Side-chain changes in a minibinder against a Chryseobacterium M23 peptidase

The target was an M23 family metallopeptidase from Chryseobacterium.

Target sequence: MQSNNGIFSHNDDYSRYAVDFNMKTGDTITSADDGFVVGVIKDYEYGGNDRKWRDYANYITIYHPESGLFTQYVHLKKDGSFVKVGDAVKRNQPIGLSGATGFASGEHLHFNVLIPEKGKTLKSVPFSFENNLSSQSLKKNMKVTKK

Starting binder, a 69-residue minibinder and the first parent: MEFNLEEEIEKFIKEFLEKGMTEEELIEWLIELAKELYEEFGDDNEKYQELLYELLAIFNNLQDEYFIQ

This is the structural model for those sequences.
Amino acid sequence: MQSNNGIFSHNDDYSRYAVDFNMKTGDTITSADDGFVVGVIKDYEYGGNDRKWRDYANYITIYHPESGLFTQYVHLKKDGSFVKVGDAVKRNQPIGLSGATGFASGEHLHFNVLIPEKGKTLKSVPFSFENNLSSQSLKKNMKVTKK
Amino acid sequence: MEFNLEEEIEKFIKEFLEKGMTEEELIEWLIELAKELYEEFGDDNEKYQELLYELLAIFNNLQDEYFIQ
Repeated sequence: MQSNNGIFSHNDDYSRYAVDFNMKTGDTITSADDGFVVGVIKDYEYGGNDRKWRDYANYITIYHPESGLFTQYVHLKKDGSFVKVGDAVKRNQPIGLSGATGFASGEHLHFNVLIPEKGKTLKSVPFSFENNLSSQSLKKNMKVTKK
Repeated sequence: MEFNLEEEIEKFIKEFLEKGMTEEELIEWLIELAKELYEEFGDDNEKYQELLYELLAIFNNLQDEYFIQ
């Protein structure tokens, strides 16, 4: 099933440092830092705890000029994005609604900090939150830095 | 005559190398081309994802090579 989209294959390097936050469908997600929306997948409707859903998650991808990092906010509900590709966003700005699309064991936010790797898929990188955050912390006073 | 990401990237890289663009201009290029990809391919999630991540990888390589250090 891995498509010919080798850049975004779902391997351990893609999700190695990802963090899952407990959230319910419809809970508001905020941007982890100032940035620009560079990608939105919004049209998938379904998900489940079955690997067949792996390639069918909704998400938002944001580029953050200050850190040089990308962030992804995964498993959004259908049409759950408040933002469009090209939008500038501020840290803690509401950007969308959590859900359970794609390969998800339940309702949660899957959060990744990523850097593209030459000739390969996006690579998960270690990161820290400035304020020792819980799952609610993506809603306010968040700043993500590369370790 | 169809939108072709590879041709747009090659054109940009050539101009970037010849003229010496700022990091802000590179970021602006990323944002504008990301918008174009969504406009052209946003109804085809698989194709859109493929092209978007190719764009992001090239952007990162240019930024790493010319602006980070």

All structures and binding outcomes here are computational predictions, and none came from an assay.

Mutant 1. I27V+N45K changed binder Ile27, which lay against target Tyr63, and Asn45, which touched target Ile41 and Tyr44. The pair left predicted binding essentially as it was, and the parent was kept. Val27 added target Phe36, while Lys45 kept both neighbors and formed a salt bridge with target Asp43. That bridge may have gained little because it competed with water.

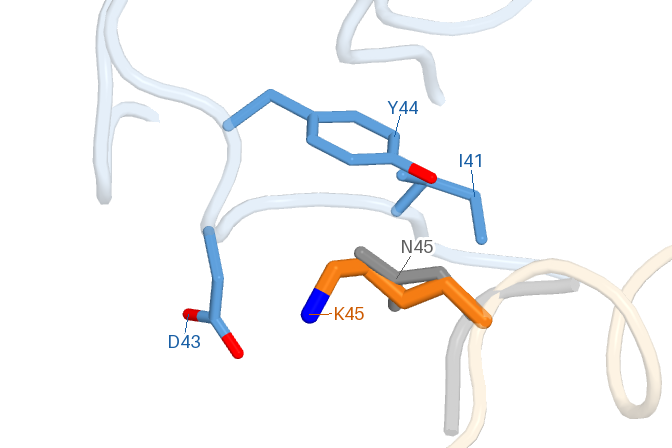
N45K beside target Ile41, Asp43 and Tyr44, with the old side chain gray, the new one orange and target residues blue. The close-ups each come from a single predicted structure, whose polar contacts are dashed; a bond that most other predictions lack is treated as absent in the text.

Mutant 2. E50K+L56I altered binder Glu50, which had no persistent target partner, and Leu56, which touched target Phe70. Computed against the parent, the outcome was flat for binding, and neither change was retained. The binder settled somewhat differently, but Lys50 remained unpaired and Ile56 still met Phe70, suggesting that either hydrophobic isomer could serve there.

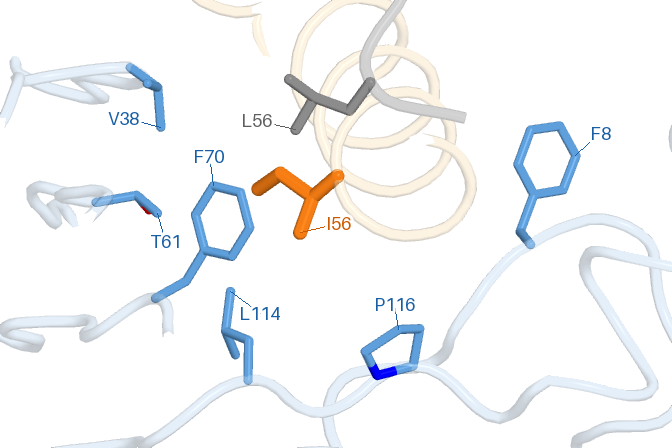
L56I with target Phe70 and neighbors including Val38, Thr61 and Pro116.

Mutant 3. I31V+F59I shrank two binder side chains: Ile31, against target Phe36 and Gly86, and Phe59, against target Tyr63 and Phe70. Placed in the parent, the pair seemed inconsequential for predicted binding and was set aside. Both new residues kept these partners, probably because they remained hydrophobic. Nearby contacts were rearranged, and binder Tyr48 lost its hydrogen bond to the target Val40 backbone.

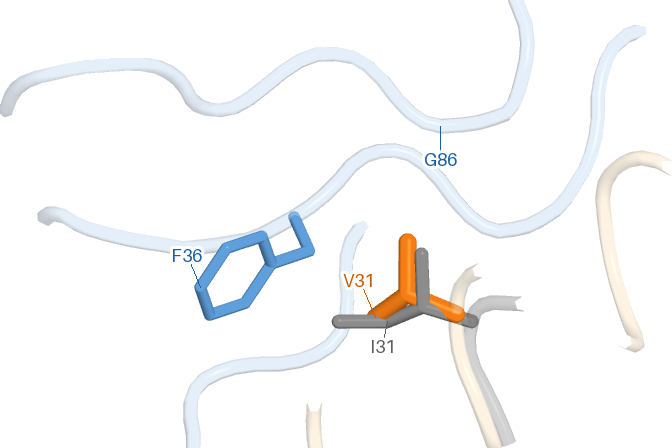
I31V next to target Phe36 and Gly86.

Mutant 4. N45P+Q49R replaced binder Asn45, beside target Ile41 and Tyr44, and Gln49, which touched target Ile41 and Tyr59 and hydrogen-bonded to the latter. The complex was predicted to be about as tight as the parent's, so the parent stayed. Pro45 kept only Tyr44. Arg49 kept Ile41 but traded Tyr59 for a salt bridge and backbone hydrogen bond with target Asp55, so gains and losses may have canceled.

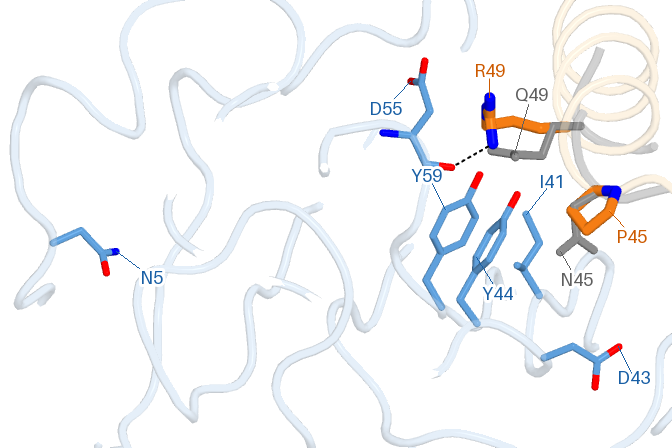
Q49R and N45P among target residues including Ile41, Tyr44, Asp55 and Tyr59.

Mutant 5. G42E+N45F changed binder loop residue Gly42, which grazed target Asp43, and Asn45, adjacent to target Ile41 and Tyr44. Together the changes decreased predicted affinity and were dropped. Glu42 found no lasting partner, while Phe45 touched all three target residues. Binder Tyr48 lost its bond to Val40, and Gln49 lost Ile41. Removing a flexible glycine, adding an acid near Asp43 or crowding the site with a ring could each have contributed.

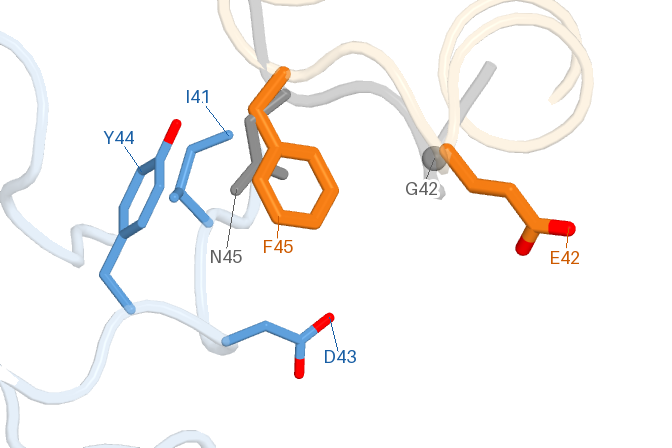
N45F and G42E near target Ile41, Asp43 and Tyr44.

Mutant 6. K35Y+Q49S replaced binder Lys35, which lay along target Val85 and Gly86, and Gln49, the partner of target Ile41 and Tyr59. The mutant was predicted to bind less strongly than the parent and was discarded. Tyr35 touched only Val85, and the short Ser49 kept only the hydrogen bond to Tyr59. Reduced surface coverage was a possible cause, though the two changes were not separated.

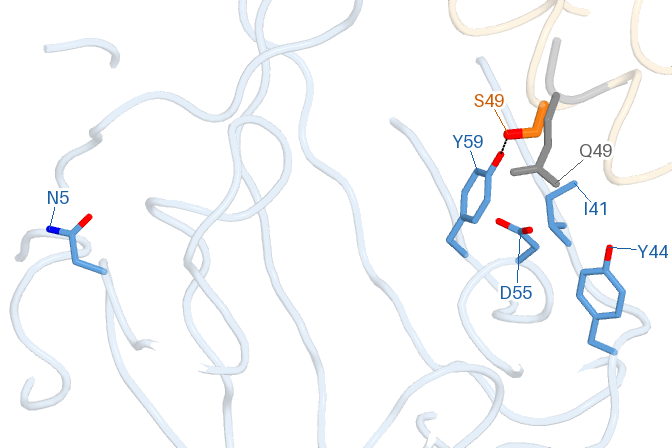
Q49S with target Ile41, Tyr59 and surrounding residues.

Mutant 7. L30F+L56M exchanged two binder leucines: Leu30, against target Val38 and Tyr63, and Leu56, against target Phe70. The pair boosted predicted binding, and this mutant became the parent. With the old contacts preserved, Phe30 also reached Phe70 and Met56 extended to target Pro116. A broad ring and a longer, flexible chain probably filled this hydrophobic patch more completely, although neither was tested alone.

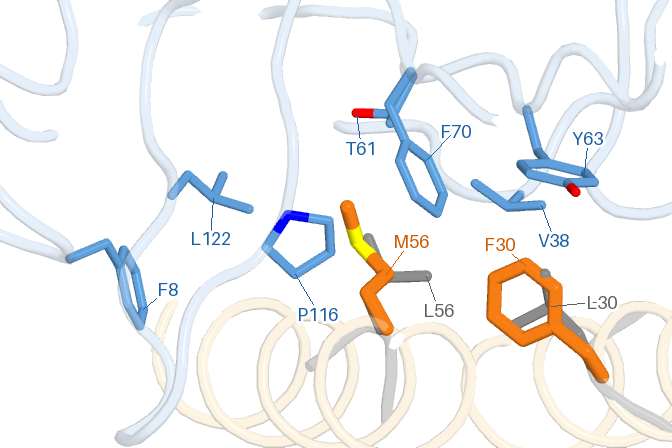
L56M and L30F against target residues including Val38, Tyr63, Phe70 and Pro116.

Mutant 8. M1S+N60Y changed binder Met1, which made no lasting target contact, and Asn60, which touched target Pro116 and hydrogen-bonded to its backbone. The computed comparison with the parent was positive for binding, and both changes were carried forward. Ser1 stayed unengaged, while Tyr60 gave up the hydrogen bond and covered target Ile115 and Pro116. Elsewhere, binder Asn45 gained a hydrogen bond to target Asp43, and Gln49 lost its nonpolar contact with target Tyr59. A ring on a nonpolar surface offered a plausible explanation, but its effect was not isolated.

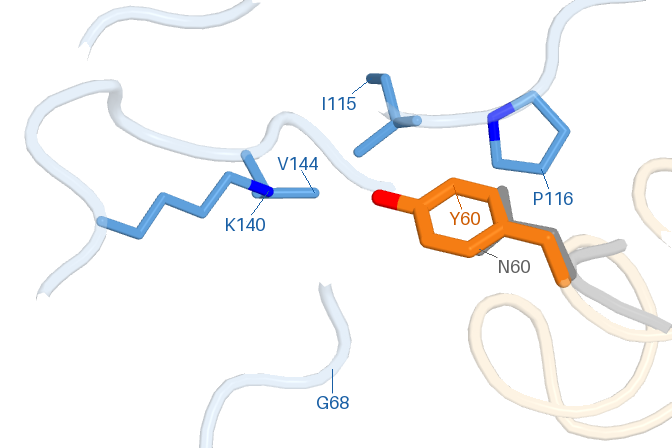
N60Y with target Ile115, Pro116 and nearby residues.

Mutant 9. Y38K+E46R altered binder Tyr38, which rested on target Val85, and Glu46, which brushed target Tyr44. In the parent, these changes appeared to make little difference to predicted binding and were not kept. Lys38 retained Val85 and hydrogen-bonded to the target Val40 backbone, and Arg46 reached target Asp55. The lysine's carbon chain may have stood in for the ring, with the added polar contacts contributing little.

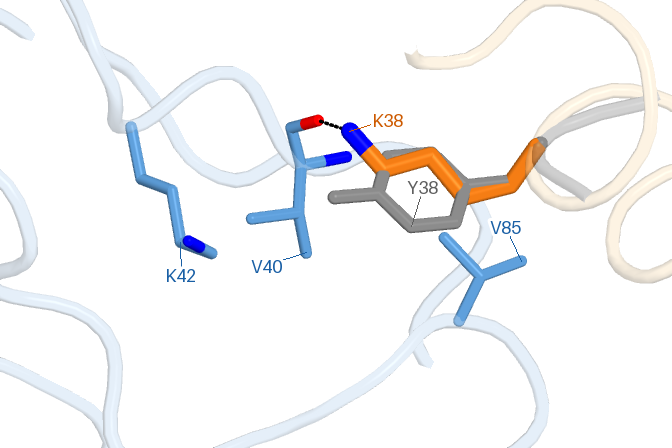
Y38K beside target Val40, Lys42 and Val85.

Mutant 10. E28Q+N61D changed binder Glu28 and Asn61, neither of which consistently touched the target in this parent. The modelled complex bound about as tightly as the parent's, and the parent remained. Gln28 only skimmed target Phe36, as Asp61 did target Lys118. Both were probably too peripheral for their charge to matter.

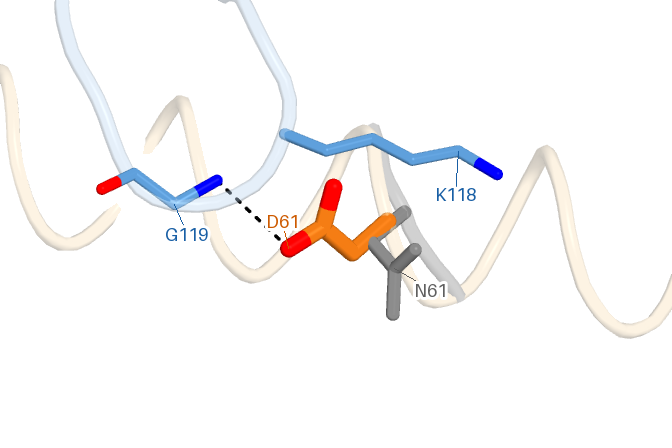
N61D near target Lys118 and Gly119.

Mutant 11. Y53M+Y60L removed two binder rings. Tyr53 had hydrogen-bonded to target Tyr59 and Gln72 and lain against target Lys120 and Leu122, while Tyr60 had covered target Ile115 and Pro116. The changes lowered computed affinity and were rejected. Met53 merely grazed target Ile7, and Leu60 kept Pro116 but exchanged Ile115 for target Phe70 and Leu122. Binder Met56 also lost Pro116, and Glu50 and Glu54 lost contact with Lys120. Loosening across this region probably mattered, but either change could have been responsible.

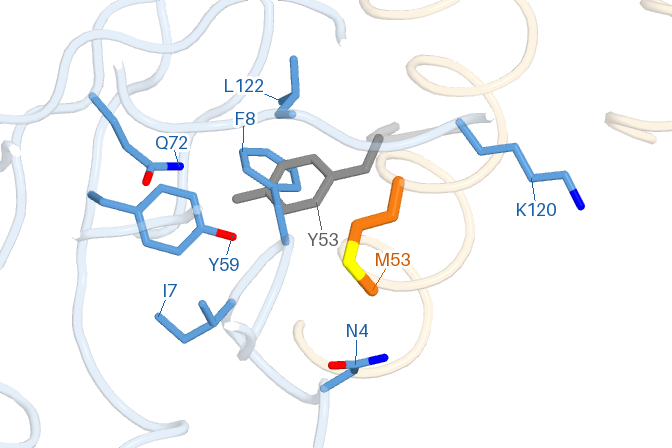
Y53M among target residues including Ile7, Tyr59, Gln72, Lys120 and Leu122.

Mutant 12. N45H+E46V replaced binder Asn45, which touched target Ile41 and Tyr44 and hydrogen-bonded to target Asp43, and Glu46, in marginal contact with Tyr44. The mutant seemed to bind about as strongly as the parent in the prediction and was not adopted. His45 kept Ile41 and Tyr44 and moved its hydrogen bond to Tyr44, apparently an even exchange. Val46 had no regular partner, and the binder's own Asp43 came close to the like-charged target Asp43.

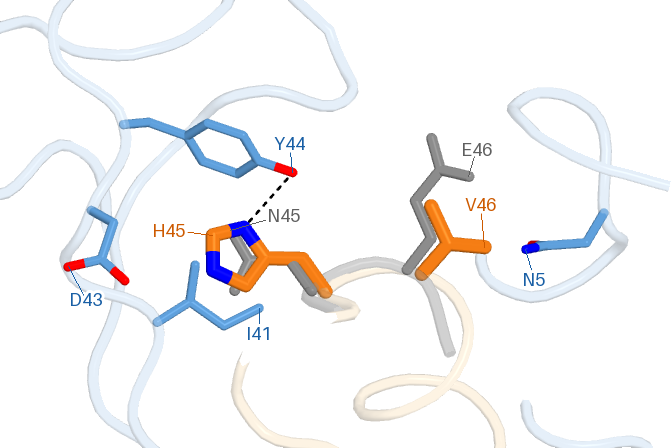
N45H and E46V with target Asn5, Ile41, Asp43 and Tyr44.

Mutant 13. Y53K+D64E changed binder Tyr53, which bonded to target Tyr59 and Gln72 and touched Lys120 and Leu122, along with Asp64, which had no stable partner. The pair left predicted binding about where it was, and the parent stood. Glu64 stayed unengaged. Lys53 lost both hydrogen bonds but still lay against Lys120 and Leu122, while binder Gln49 gained contact with target Ile41 and Tyr59. The tyrosine's hydrogen bonds therefore appeared dispensable.

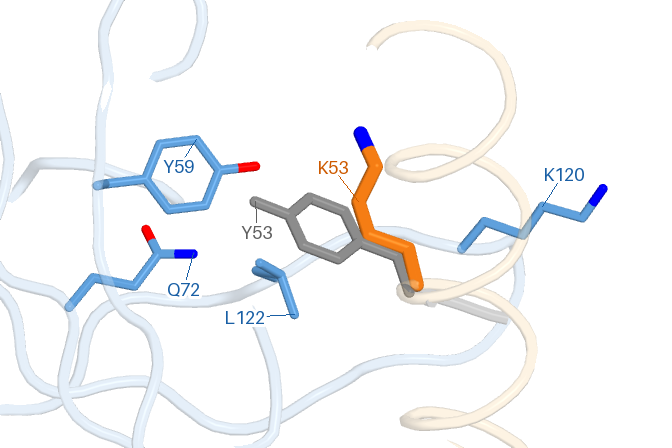
Y53K with target Tyr59, Gln72, Lys120 and Leu122.

Mutant 14. E50F+Y53D replaced binder Glu50, which in this parent formed a salt bridge with target Lys120, and Tyr53, which spanned target Tyr59, Gln72, Lys120 and Leu122. Computed against the parent, the result was negative for binding, and the mutant was abandoned. Phe50 found no steady partner, and Asp53 only brushed target Thr121 and Leu122. Binder Tyr48 lost its bond to target Val40, and Met56 lost target Pro116. The short, charged aspartate probably covered the site poorly, and the missing salt bridge may have added to the cost.

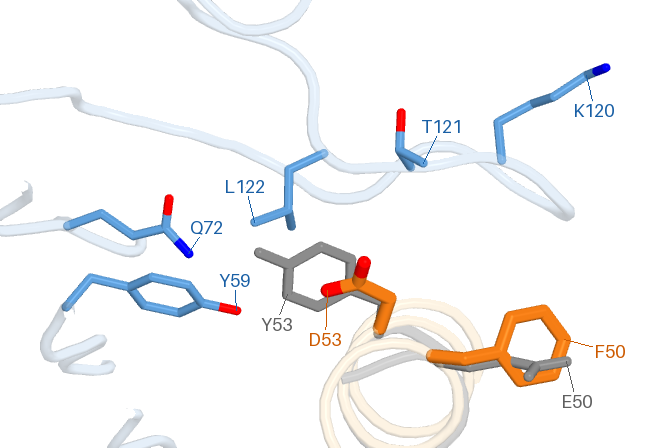
Y53D and E50F near target Tyr59, Gln72, Lys120, Thr121 and Leu122.

Mutant 15. Y53I+E54W again changed binder Tyr53, with the same partners, this time with Glu54, which also formed a salt bridge with target Lys120. In the parent, the pair seemed neutral for predicted binding and was not retained. Ile53 contacted target Lys120, Thr121 and Leu122, and Trp54 lay against Lys120. The Tyr48 and Met56 contacts lost in mutant 14 were lost here too, so those losses alone did not explain that decline. Nonpolar contact around Lys120 may have compensated for the missing polar bonds.

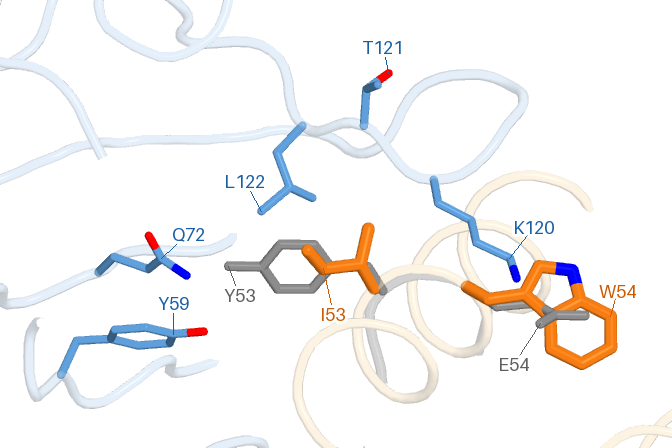
Y53I and E54W beside target Tyr59, Gln72, Lys120, Thr121 and Leu122.

Mutant 16. I27V+E46A shortened binder Ile27, against target Tyr63, and Glu46, at the fringe of target Tyr44. The complex was expected to be about as tight as the parent's, which was kept. Val27 and Ala46 preserved the same contacts, suggesting that the removed atoms had contributed little.

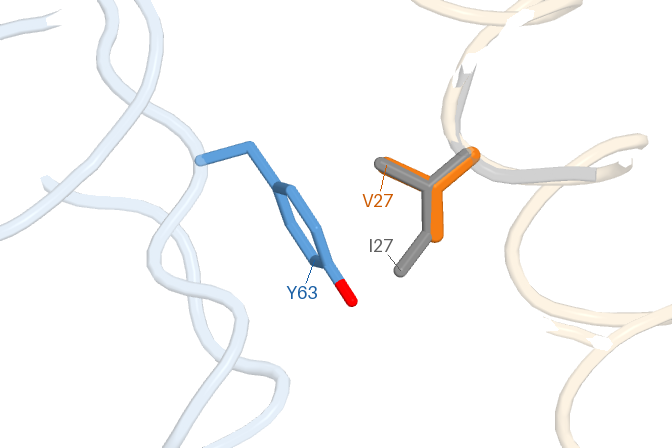
I27V against target Tyr63.

The best design was mutant 8, carrying M1S+L30F+L56M+N60Y. It was predicted to bind better than the starting binder, with a confidently modelled interface.

Final sequence: SEFNLEEEIEKFIKEFLEKGMTEEELIEWFIELAKELYEEFGDDNEKYQELLYELMAIFYNLQDEYFIQ

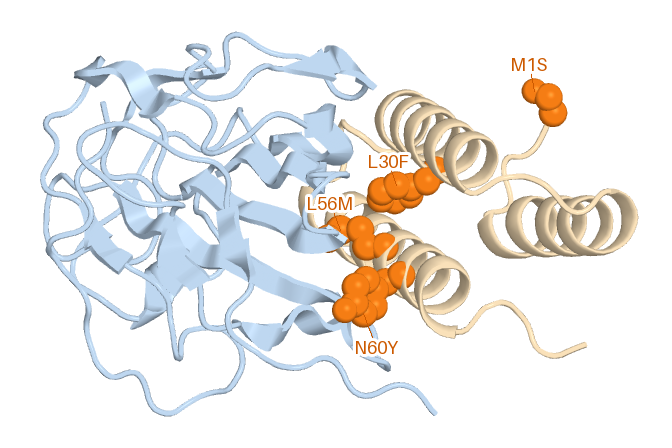
The final complex, with the target pale blue, the binder pale orange and side chains that differ from the start as orange spheres.

The predictions favored broad hydrophobic coverage of target Val38, Tyr63, Phe70, Ile115 and Pro116. The preferred binder combination was aromatic Phe30 and Tyr60 with flexible Met56, although each arrived as part of a pair. Binder positions 27, 31 and 59 supported this surface and accepted smaller hydrophobic residues. Binder Ala34 and Leu52 also met Val38, while Tyr48 and Gln63 supplied hydrogen bonds, but none of these was varied.

At binder position 53, the predictions favored a side chain that stayed against target Lys120 and Leu122, as tyrosine, lysine and isoleucine did. Methionine and aspartate lost that fit, and both appeared in mutants with weaker predicted binding. Other combinations to avoid were G42E+N45F and K35Y+Q49S. Binder positions 45 and 49 otherwise accepted some variation, but new salt bridges to target Asp43 or Asp55 brought no predicted gain. The models favored filling the hydrophobic patch over adding charge pairs around it.